Fitting a nanobody to a DUF3805 domain

The surface in question is a helical stretch, a few neighboring strands and a loop on a DUF3805 domain-containing protein from a Gammaproteobacteria bacterium. It mixes aromatic side chains with acidic ones, and the nanobody covers it mainly with its CDR2 and CDR3 loops. All the structures and binding effects here come from computer models, and none has been measured.

Target sequence: MKTFESNTWSINLPDDWDEEHDDEGVTLFNPHGSGALEISAVERDEVVDDGFLEFMAAEHLEAGAEPSEVEFGDFEGLEFGYGGDDDNYWREWYLRADNLMLYITYHCPLADEGGEDDEVDAILETLTLL

Starting nanobody: QVKLEESGGGLVQAGGSLRLSCAASGRDVSTFIMGWFRQTPGKERELVAAISSAGLYTHYADSVKGRFTISRDNAKSTVYLQMNSLKPEDTAVYYCAAFRLRDLLLYWGPGTQVTVSS

Structure prediction before any mutation:
């Protein structure tokens, strides 16, 4: 396991995973795997409450999607999963800790749906608020 | 490319009301979160109110809850901020913003001055 660390949060990765980052966020992936995990952060001046979390996830809720309530490391929030028009399988997370919200997506080819899910969940369990 | 243009600012007595409008052009903003921020000299911009793309979810700063109401009309590509029971502390430049989380697009209007006198 190795650590990717931003200014406000960190996550641990298997040694065979890589990262690419820019000003907006980070993309995490196994070069021999099937999908990619993308993380970006929204920092507020106040605690992220349930109302704010639902507000940020409103696109899915307005479309009638039913979220799962999840906890990953120091973070908790909402998960949505769906098959997209782009022949991809998508998982999206809206996670909070204190004044920080993480927007996280995972996608892979639809034919590979579920193949990396257990590994992705294990990686997300290492999320830490800094 | 989104162009945002605020209107409706001005001078008003404490306890009065103003309605701000923000017209969007360039690209369809119906998929964007729309919001109002404000800034006083020497301070950072602060969120005042925001509204989801379909308009069903809203969020307000504690300092304006119950006094301010955000709404949107996607057919007119316009967002509104109704400001009631105005206080001198509400004096600021008010900025319209369009934000889309998936690709972190952020656009700002040039701002409109609101001045609340005692």
């Amino acid at each position: 396991m190795k650590t990717f660390e931003s200014n406000t949060w960190s996550i641990n990765l298997p040694d065979d995973w890589d990262e690419e980052h820019d000003d907006e966020g980070v993309t995490l992936f196994n070069p021999h795997g099937s999908g990619a995990l993308e993380i970006s952060a929204v920092e507020r001046d106040e605690v992220v409450d349930d109302g704010f979390l639902e507000f940020m996830a409103a696109e899915h809720l307005e479309a009638g999607a039913e979220p799962s309530e999840v906890e990953f490391g120091d973070f908790e929030g909402l998960e949505f999963g769906y098959g997209g028009d782009d022949d991809n399988y998508w998982r999206e997370w809206y996670l909070r800790a204190d004044n920080l919200m993480l927007y996280i997506t995972y996608h892979c080819p639809l034919a590979d749906e579920g193949g990396e899910d257990d590994e992705v969940d294990a990686i997300l369990e290492t999320l830490t608020l800094l | 490319q989104v162009k945002l243009e605020e209107s409706g600012g001005g001078l008003v007595q404490a306890g009065g009301s103003l309605r701000l409008s923000c017209a969007a052009s360039g690209r369809d903003v119906s998929t964007f979160i729309m919001g109002w921020f404000r800034q006083t000299p020497g301070k950072e911009r602060e969120l005042v109110a925001a509204i989801s793309s379909a308009g069903l979810y809203t969020h307000y700063a504690d300092s304006v809850k119950g006094r301010f109401t955000i709404s949107r009309d996607n057919a007119k590509s316009t967002v509104y901020l109704q400001m009631n029971s105005l206080k001198p502390e509400d004096t600021a430049v008010y900025y319209c913003a369009a934000f889309r989380l998936r690709d972190l697009l952020l656009y700002w209007g040039p701002g409109t001055q609101v001045t609340v006198s005692s």

Residues are numbered sequentially along each chain, without an antibody numbering scheme. Each round mutates the baseline, the best design so far, and is judged against it.

Problem: The binder's Leu104, in CDR3, rests against Glu24 in a target loop. Is Leu104Arg worth making?

Solution: Probably, yes. A gain in binding is predicted. Arginine keeps the packing and adds a salt bridge to Glu24, so it likely makes better use of an acidic neighbor than leucine can. Arg104 joins the baseline.

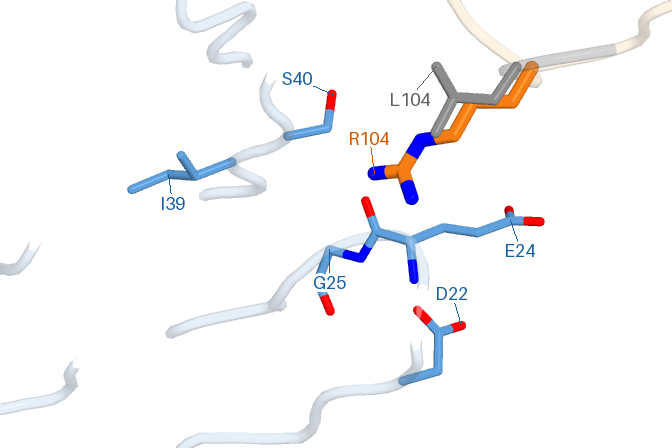
Leu104Arg near target Asp22, Glu24 and Ser40, with the old side chain gray, the new one orange and target residues blue. Each close-up shows one of several predicted models, with close polar atoms joined by dashes; a bond that most other predictions lack is treated as absent in the text.

Problem: The binder's Arg102, also in CDR3, hydrogen-bonds to target Tyr82 and forms a salt bridge with Glu92. Would dropping Arg102Leu from the panel mean missing a better binder?

Solution: No, drop it; predicted binding declines. Leucine only grazes target Trp90, Glu92, Tyr103 and Thr105, and binder Tyr57 loses a contact with target Glu54. Removing the positive charge near Glu92 is a plausible cause.

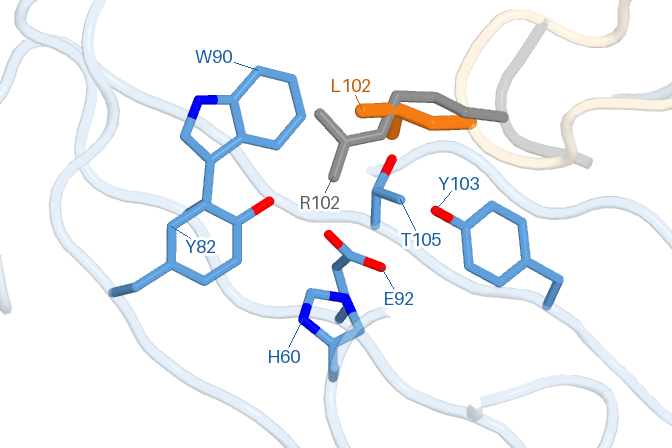
Arg102Leu with target Tyr82, Trp90, Glu92 and Tyr103.

Problem: Does Arg102Asn, which puts a neutral polar group in place of that link to target Tyr82 and Glu92, reduce affinity?

Solution: Yes, modelled affinity decreases. Asparagine makes only faint contact with target Glu59 and Tyr103. Polarity alone seems insufficient here without length or charge, and Arg102 stays.

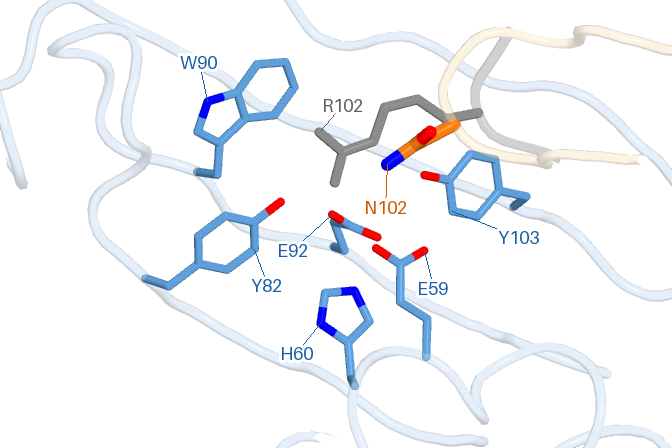
Arg102Asn with target Glu59, Tyr82, Glu92 and Tyr103.

Problem: In CDR2, the binder's Ser53 hydrogen-bonds to Glu62 on the target's helix. Is Ser53Gln worth a try?

Solution: Probably, since binding is predicted to improve. Glutamine gives up that bond and lies against target Glu59, while binder His59 loses its packing on target Phe52. The longer side chain may help by covering more of the helix, and other CDR2 residues still hold Glu62. Gln53 is carried forward.

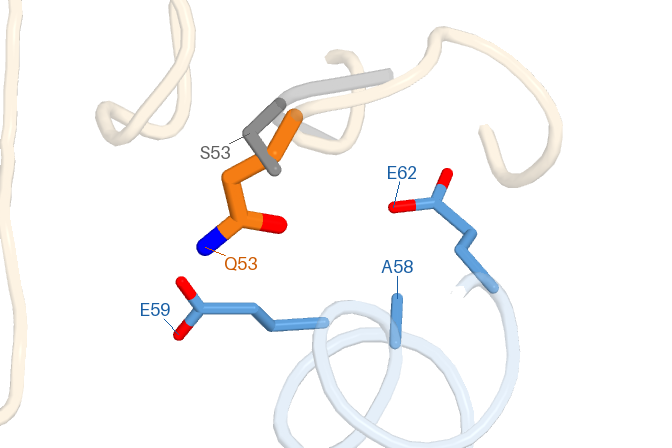
Ser53Gln beside target Ala58, Glu59 and Glu62.

Problem: The binder's Leu101, in CDR3, nestles against target Met56, Tyr94 and Tyr103. Would skipping Leu101Arg cost us a better binder?

Solution: No, it is expected to bind less well. Arginine still touches Met56 and Tyr103 and hydrogen-bonds to the Met56 backbone, but loses Tyr94. This largely nonpolar patch probably suits a compact hydrocarbon better than a charge, however acidic the target is overall.

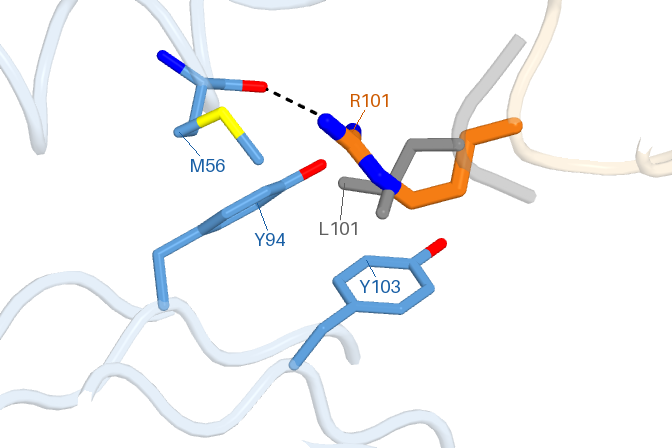
Leu101Arg among target Met56, Tyr94 and Tyr103.

Problem: The binder's Ser52, in CDR2, hydrogen-bonds to target Glu62. Does Ser52Met weaken binding?

Solution: Yes, predicted affinity falls sharply. The model finds no reliable placement for this variant, so its contacts cannot be read. Methionine lacks serine's hydroxyl and needs more room, and either could matter.

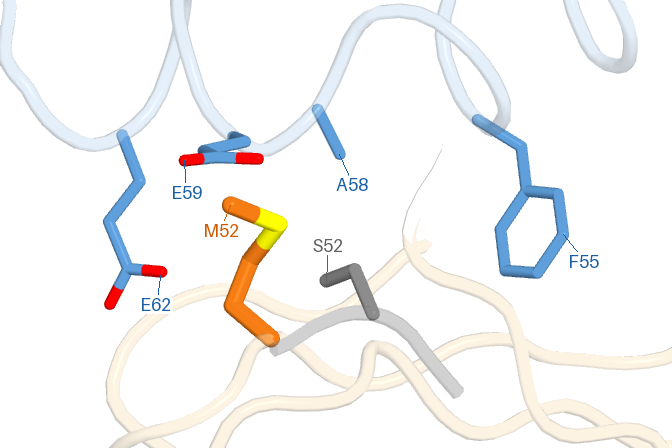
Ser52Met near target Phe55, Ala58, Glu59 and Glu62.

Problem: What about Ser52Phe, exchanging the same bond to target Glu62 for an aromatic ring? Worth it?

Solution: Probably not; a large loss of binding is predicted. Again, no trustworthy pose emerges. Although target Phe55 is nearby, a ring likely crowds this spot, and it cannot replace the hydrogen bond.

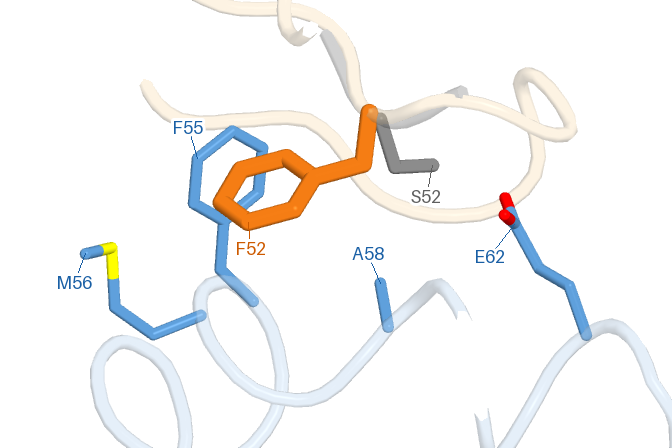
Ser52Phe, laid onto the earlier design's pose, with target Phe55, Met56, Ala58 and Glu62.

Problem: In CDR2, the binder's Tyr57 lies across target Phe55, Ala58, Leu61 and Glu62, while its neighbor Thr58 just brushes Phe55. If we leave out Tyr57Pro/Thr58Ile, do we miss an improvement?

Solution: No, computed binding is far weaker. The nanobody adopts a different pose, with proline touching only Phe55 and isoleucine making no lasting contact. Losing the broad ring and constraining the backbone could both hurt, but the mutations' effects cannot be separated.

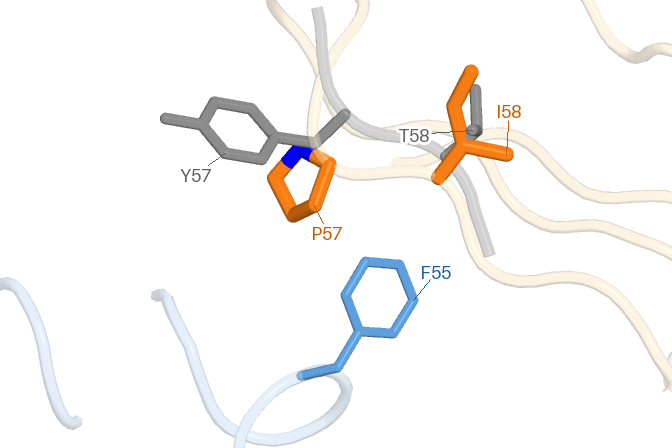
Tyr57Pro/Thr58Ile near target Phe55, with the old binder laid onto the new pose.

Problem: The binder's Ala50, in CDR2, sits against target Phe55, and in this baseline model Arg104 only skims target Glu24, Ser40 and Ala41. Does Ala50Arg/Arg104His lower affinity?

Solution: Yes, by a wide margin in the prediction. The pose shifts, with Arg50 still on Phe55 and His104 holding no consistent contact. A long, charged residue may fit poorly where alanine sat, though the histidine could share the blame.

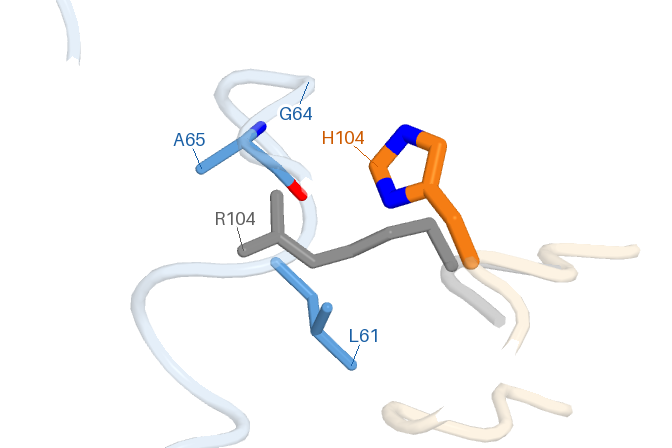
Arg104His with target Leu61, Gly64 and Ala65, the old binder laid onto the new pose.

Problem: The binder's Ile33, in CDR1, also leans on target Phe55. Is Ile33Glu worth making?

Solution: Probably not, as predicted binding drops steeply. Glutamate still touches Phe55 but brings its negative charge close to target Glu59, which binder Gln53 stops contacting. Binder His59 gains packing on target Phe52, and binder Phe99 on Phe55, yet repulsion and the loss of a hydrophobic side chain probably outweigh this.

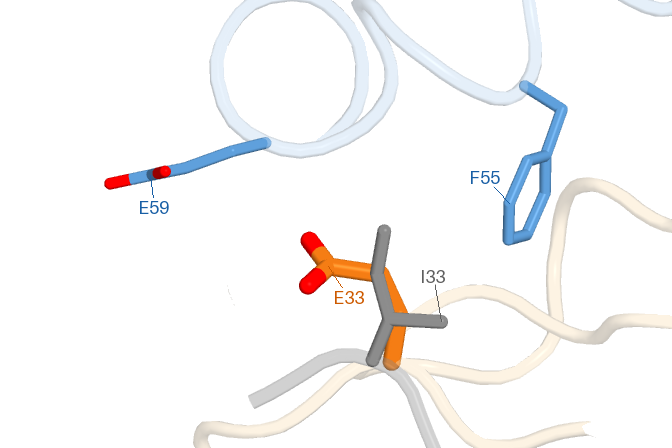
Ile33Glu beside target Phe55 and Glu59.

Problem: Histidine can donate a hydrogen bond, as binder Ser52 does to target Glu62. Would discarding Ser52His mean losing a better binder?

Solution: No, it is predicted to bind much more weakly. Histidine presses on target Ala58 and Glu59 without bonding to Glu62. Binder Ala54 lets go of Glu62 and Gln53 of Glu59, while binder Glu46 ends up near the like-charged target Asp45. New packing from binder His59 and Phe99 does not compensate. Together with methionine and phenylalanine, this suggests that position 52 has little room to spare.

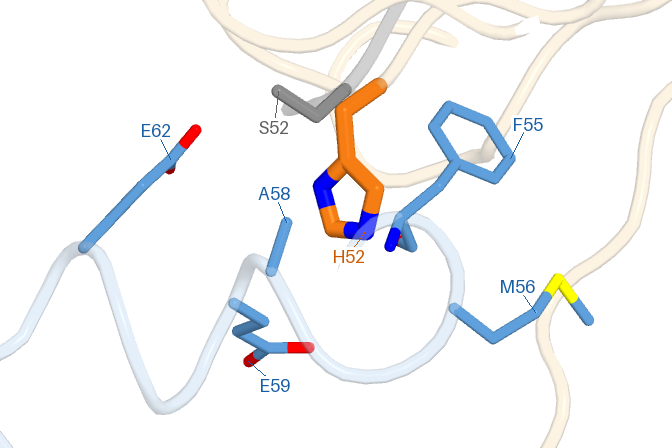
Ser52His with target Phe55, Ala58, Glu59 and Glu62.

Problem: The binder's Ala54, in CDR2, touches target Glu62 and bonds to it through the backbone, while Tyr57 spans target Phe55, Ala58, Leu61 and Glu62. Does Ala54Tyr/Tyr57Leu reduce affinity?

Solution: Yes, affinity is expected to decrease. Tyr54 keeps alanine's contacts and adds target Ala63. Leu57 retains Phe55 and Ala58 and makes a backbone bond to Glu62, but no longer packs on Leu61 or Glu62, and binder Gly55 loses its bond to Glu62. Thinner coverage of the helix may be the cost, though neither mutation is tested alone.

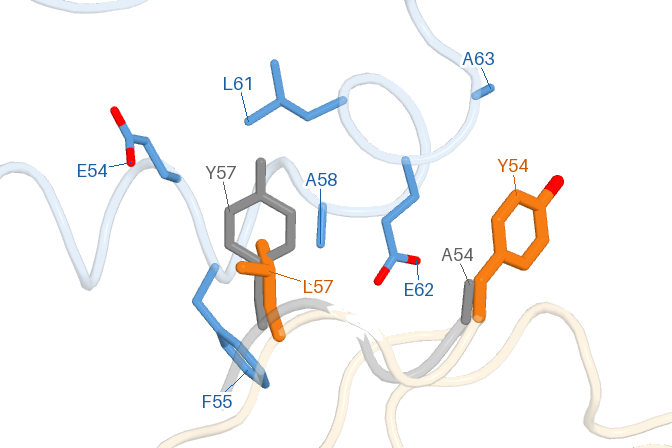
Ala54Tyr/Tyr57Leu along target Phe55, Ala58, Leu61, Glu62 and Ala63.

Problem: In the current baseline model, the binder's His59, in CDR2, lightly touches target Arg44 and Phe55, and Arg102 has only marginal contact with target Tyr82, Glu92 and Tyr103. Is His59Ile/Arg102Lys worth it?

Solution: Probably, yes; the prediction is for tighter binding. Isoleucine settles against target Phe52 and Phe55, a natural match for a nonpolar side chain. Lysine packs on target Trp90 and, unlike leucine or asparagine, preserves the positive charge, although it shows no salt bridge. Either mutation could supply the gain, and both enter the baseline.

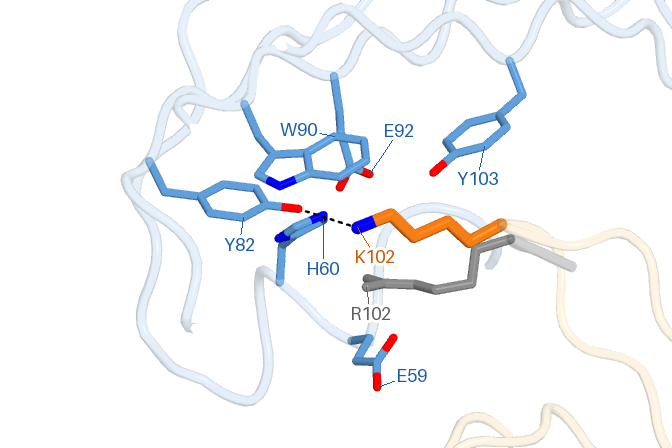
Arg102Lys with target Tyr82, Trp90, Glu92 and Tyr103.

Problem: The binder's Arg104 now packs against target Glu24 and forms a salt bridge with it. Would dropping Arg104Phe mean missing a better binder?

Solution: No, predicted binding is about the same. Phenylalanine lies against Glu24 and target Ser40, while binder Lys102 loses its packing on Trp90. The ring's wider contact may offset the lost salt bridge, so charge appears optional here. The baseline keeps arginine.

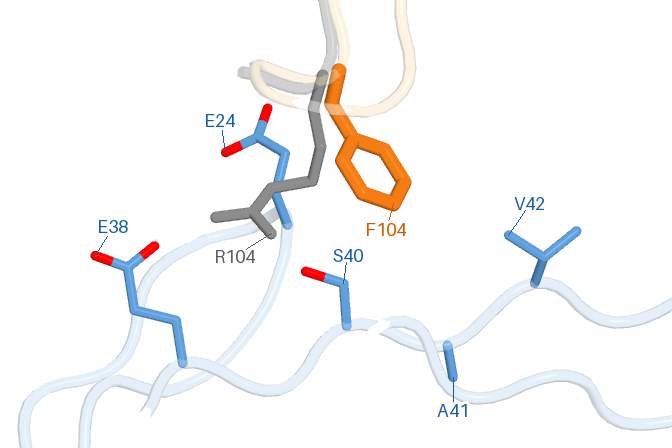
Arg104Phe near target Glu24, Ser40 and Val42.

Problem: Binder Ile33 and Tyr57 both rest on target Phe55, with Tyr57 extending to Ala58, Leu61 and Glu62. Does Ile33Thr/Tyr57Ser weaken binding?

Solution: Yes, modelled affinity falls a long way. Threonine keeps Phe55 and hydrogen-bonds to target Glu59, but serine hardly reaches Phe55. The pose moves, bringing binder Phe37 onto target Val42 and binder Glu44 onto target Thr8. Binder Ser52 and Ala54 lose their bonds to Glu62, and Gln53 leaves Glu59. Together, the smaller polar residues probably offer too little packing to hold CDR2 in place.

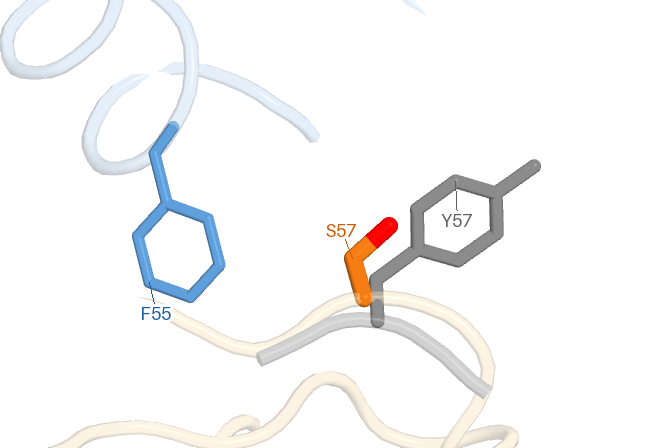
Tyr57Ser near target Phe55, with the old binder laid onto the new pose.

The best design overall carries Ser53Gln/His59Ile/Arg102Lys/Leu104Arg. It is predicted to bind far better than the starting nanobody, and its interface is modelled with confidence.

Final nanobody: QVKLEESGGGLVQAGGSLRLSCAASGRDVSTFIMGWFRQTPGKERELVAAISQAGLYTIYADSVKGRFTISRDNAKSTVYLQMNSLKPEDTAVYYCAAFRLKDRLLYWGPGTQVTVSS

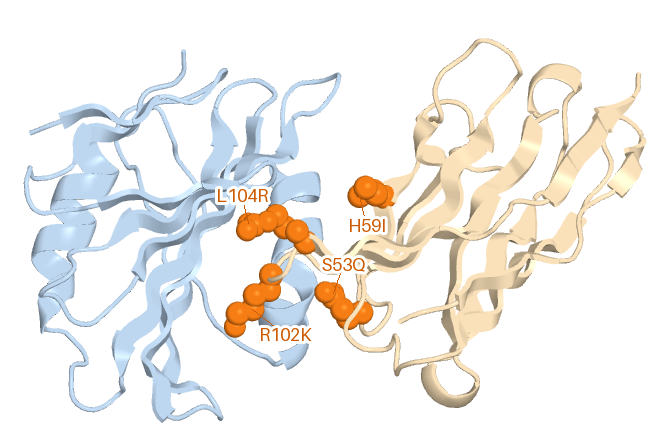
The whole final complex, with the target pale blue, the binder pale orange and side chains that differ from the start as orange spheres.

For this target, the predictions favor a nonpolar cradle around its Phe55, built from binder Ile33, Ala50, Tyr57 and Ile59, with the isoleucine at 59 also reaching target Phe52. Beside it, target Glu62 is held by the small Ser52 and the backbone of binder residues 54 to 56, while Gln53 covers target Glu59. In CDR3, they favor leucine at 101 against target Met56, Tyr94 and Tyr103, a long basic side chain at 102 near Trp90 and Glu92, and arginine or phenylalanine at 104 by Glu24.

They argue against bulk at binder position 52, an acid at 33, arginine at 101 and shorter neutral residues at 102. Replacing Tyr57 or enlarging Ala50 also looks risky, although those mutations appear only alongside others.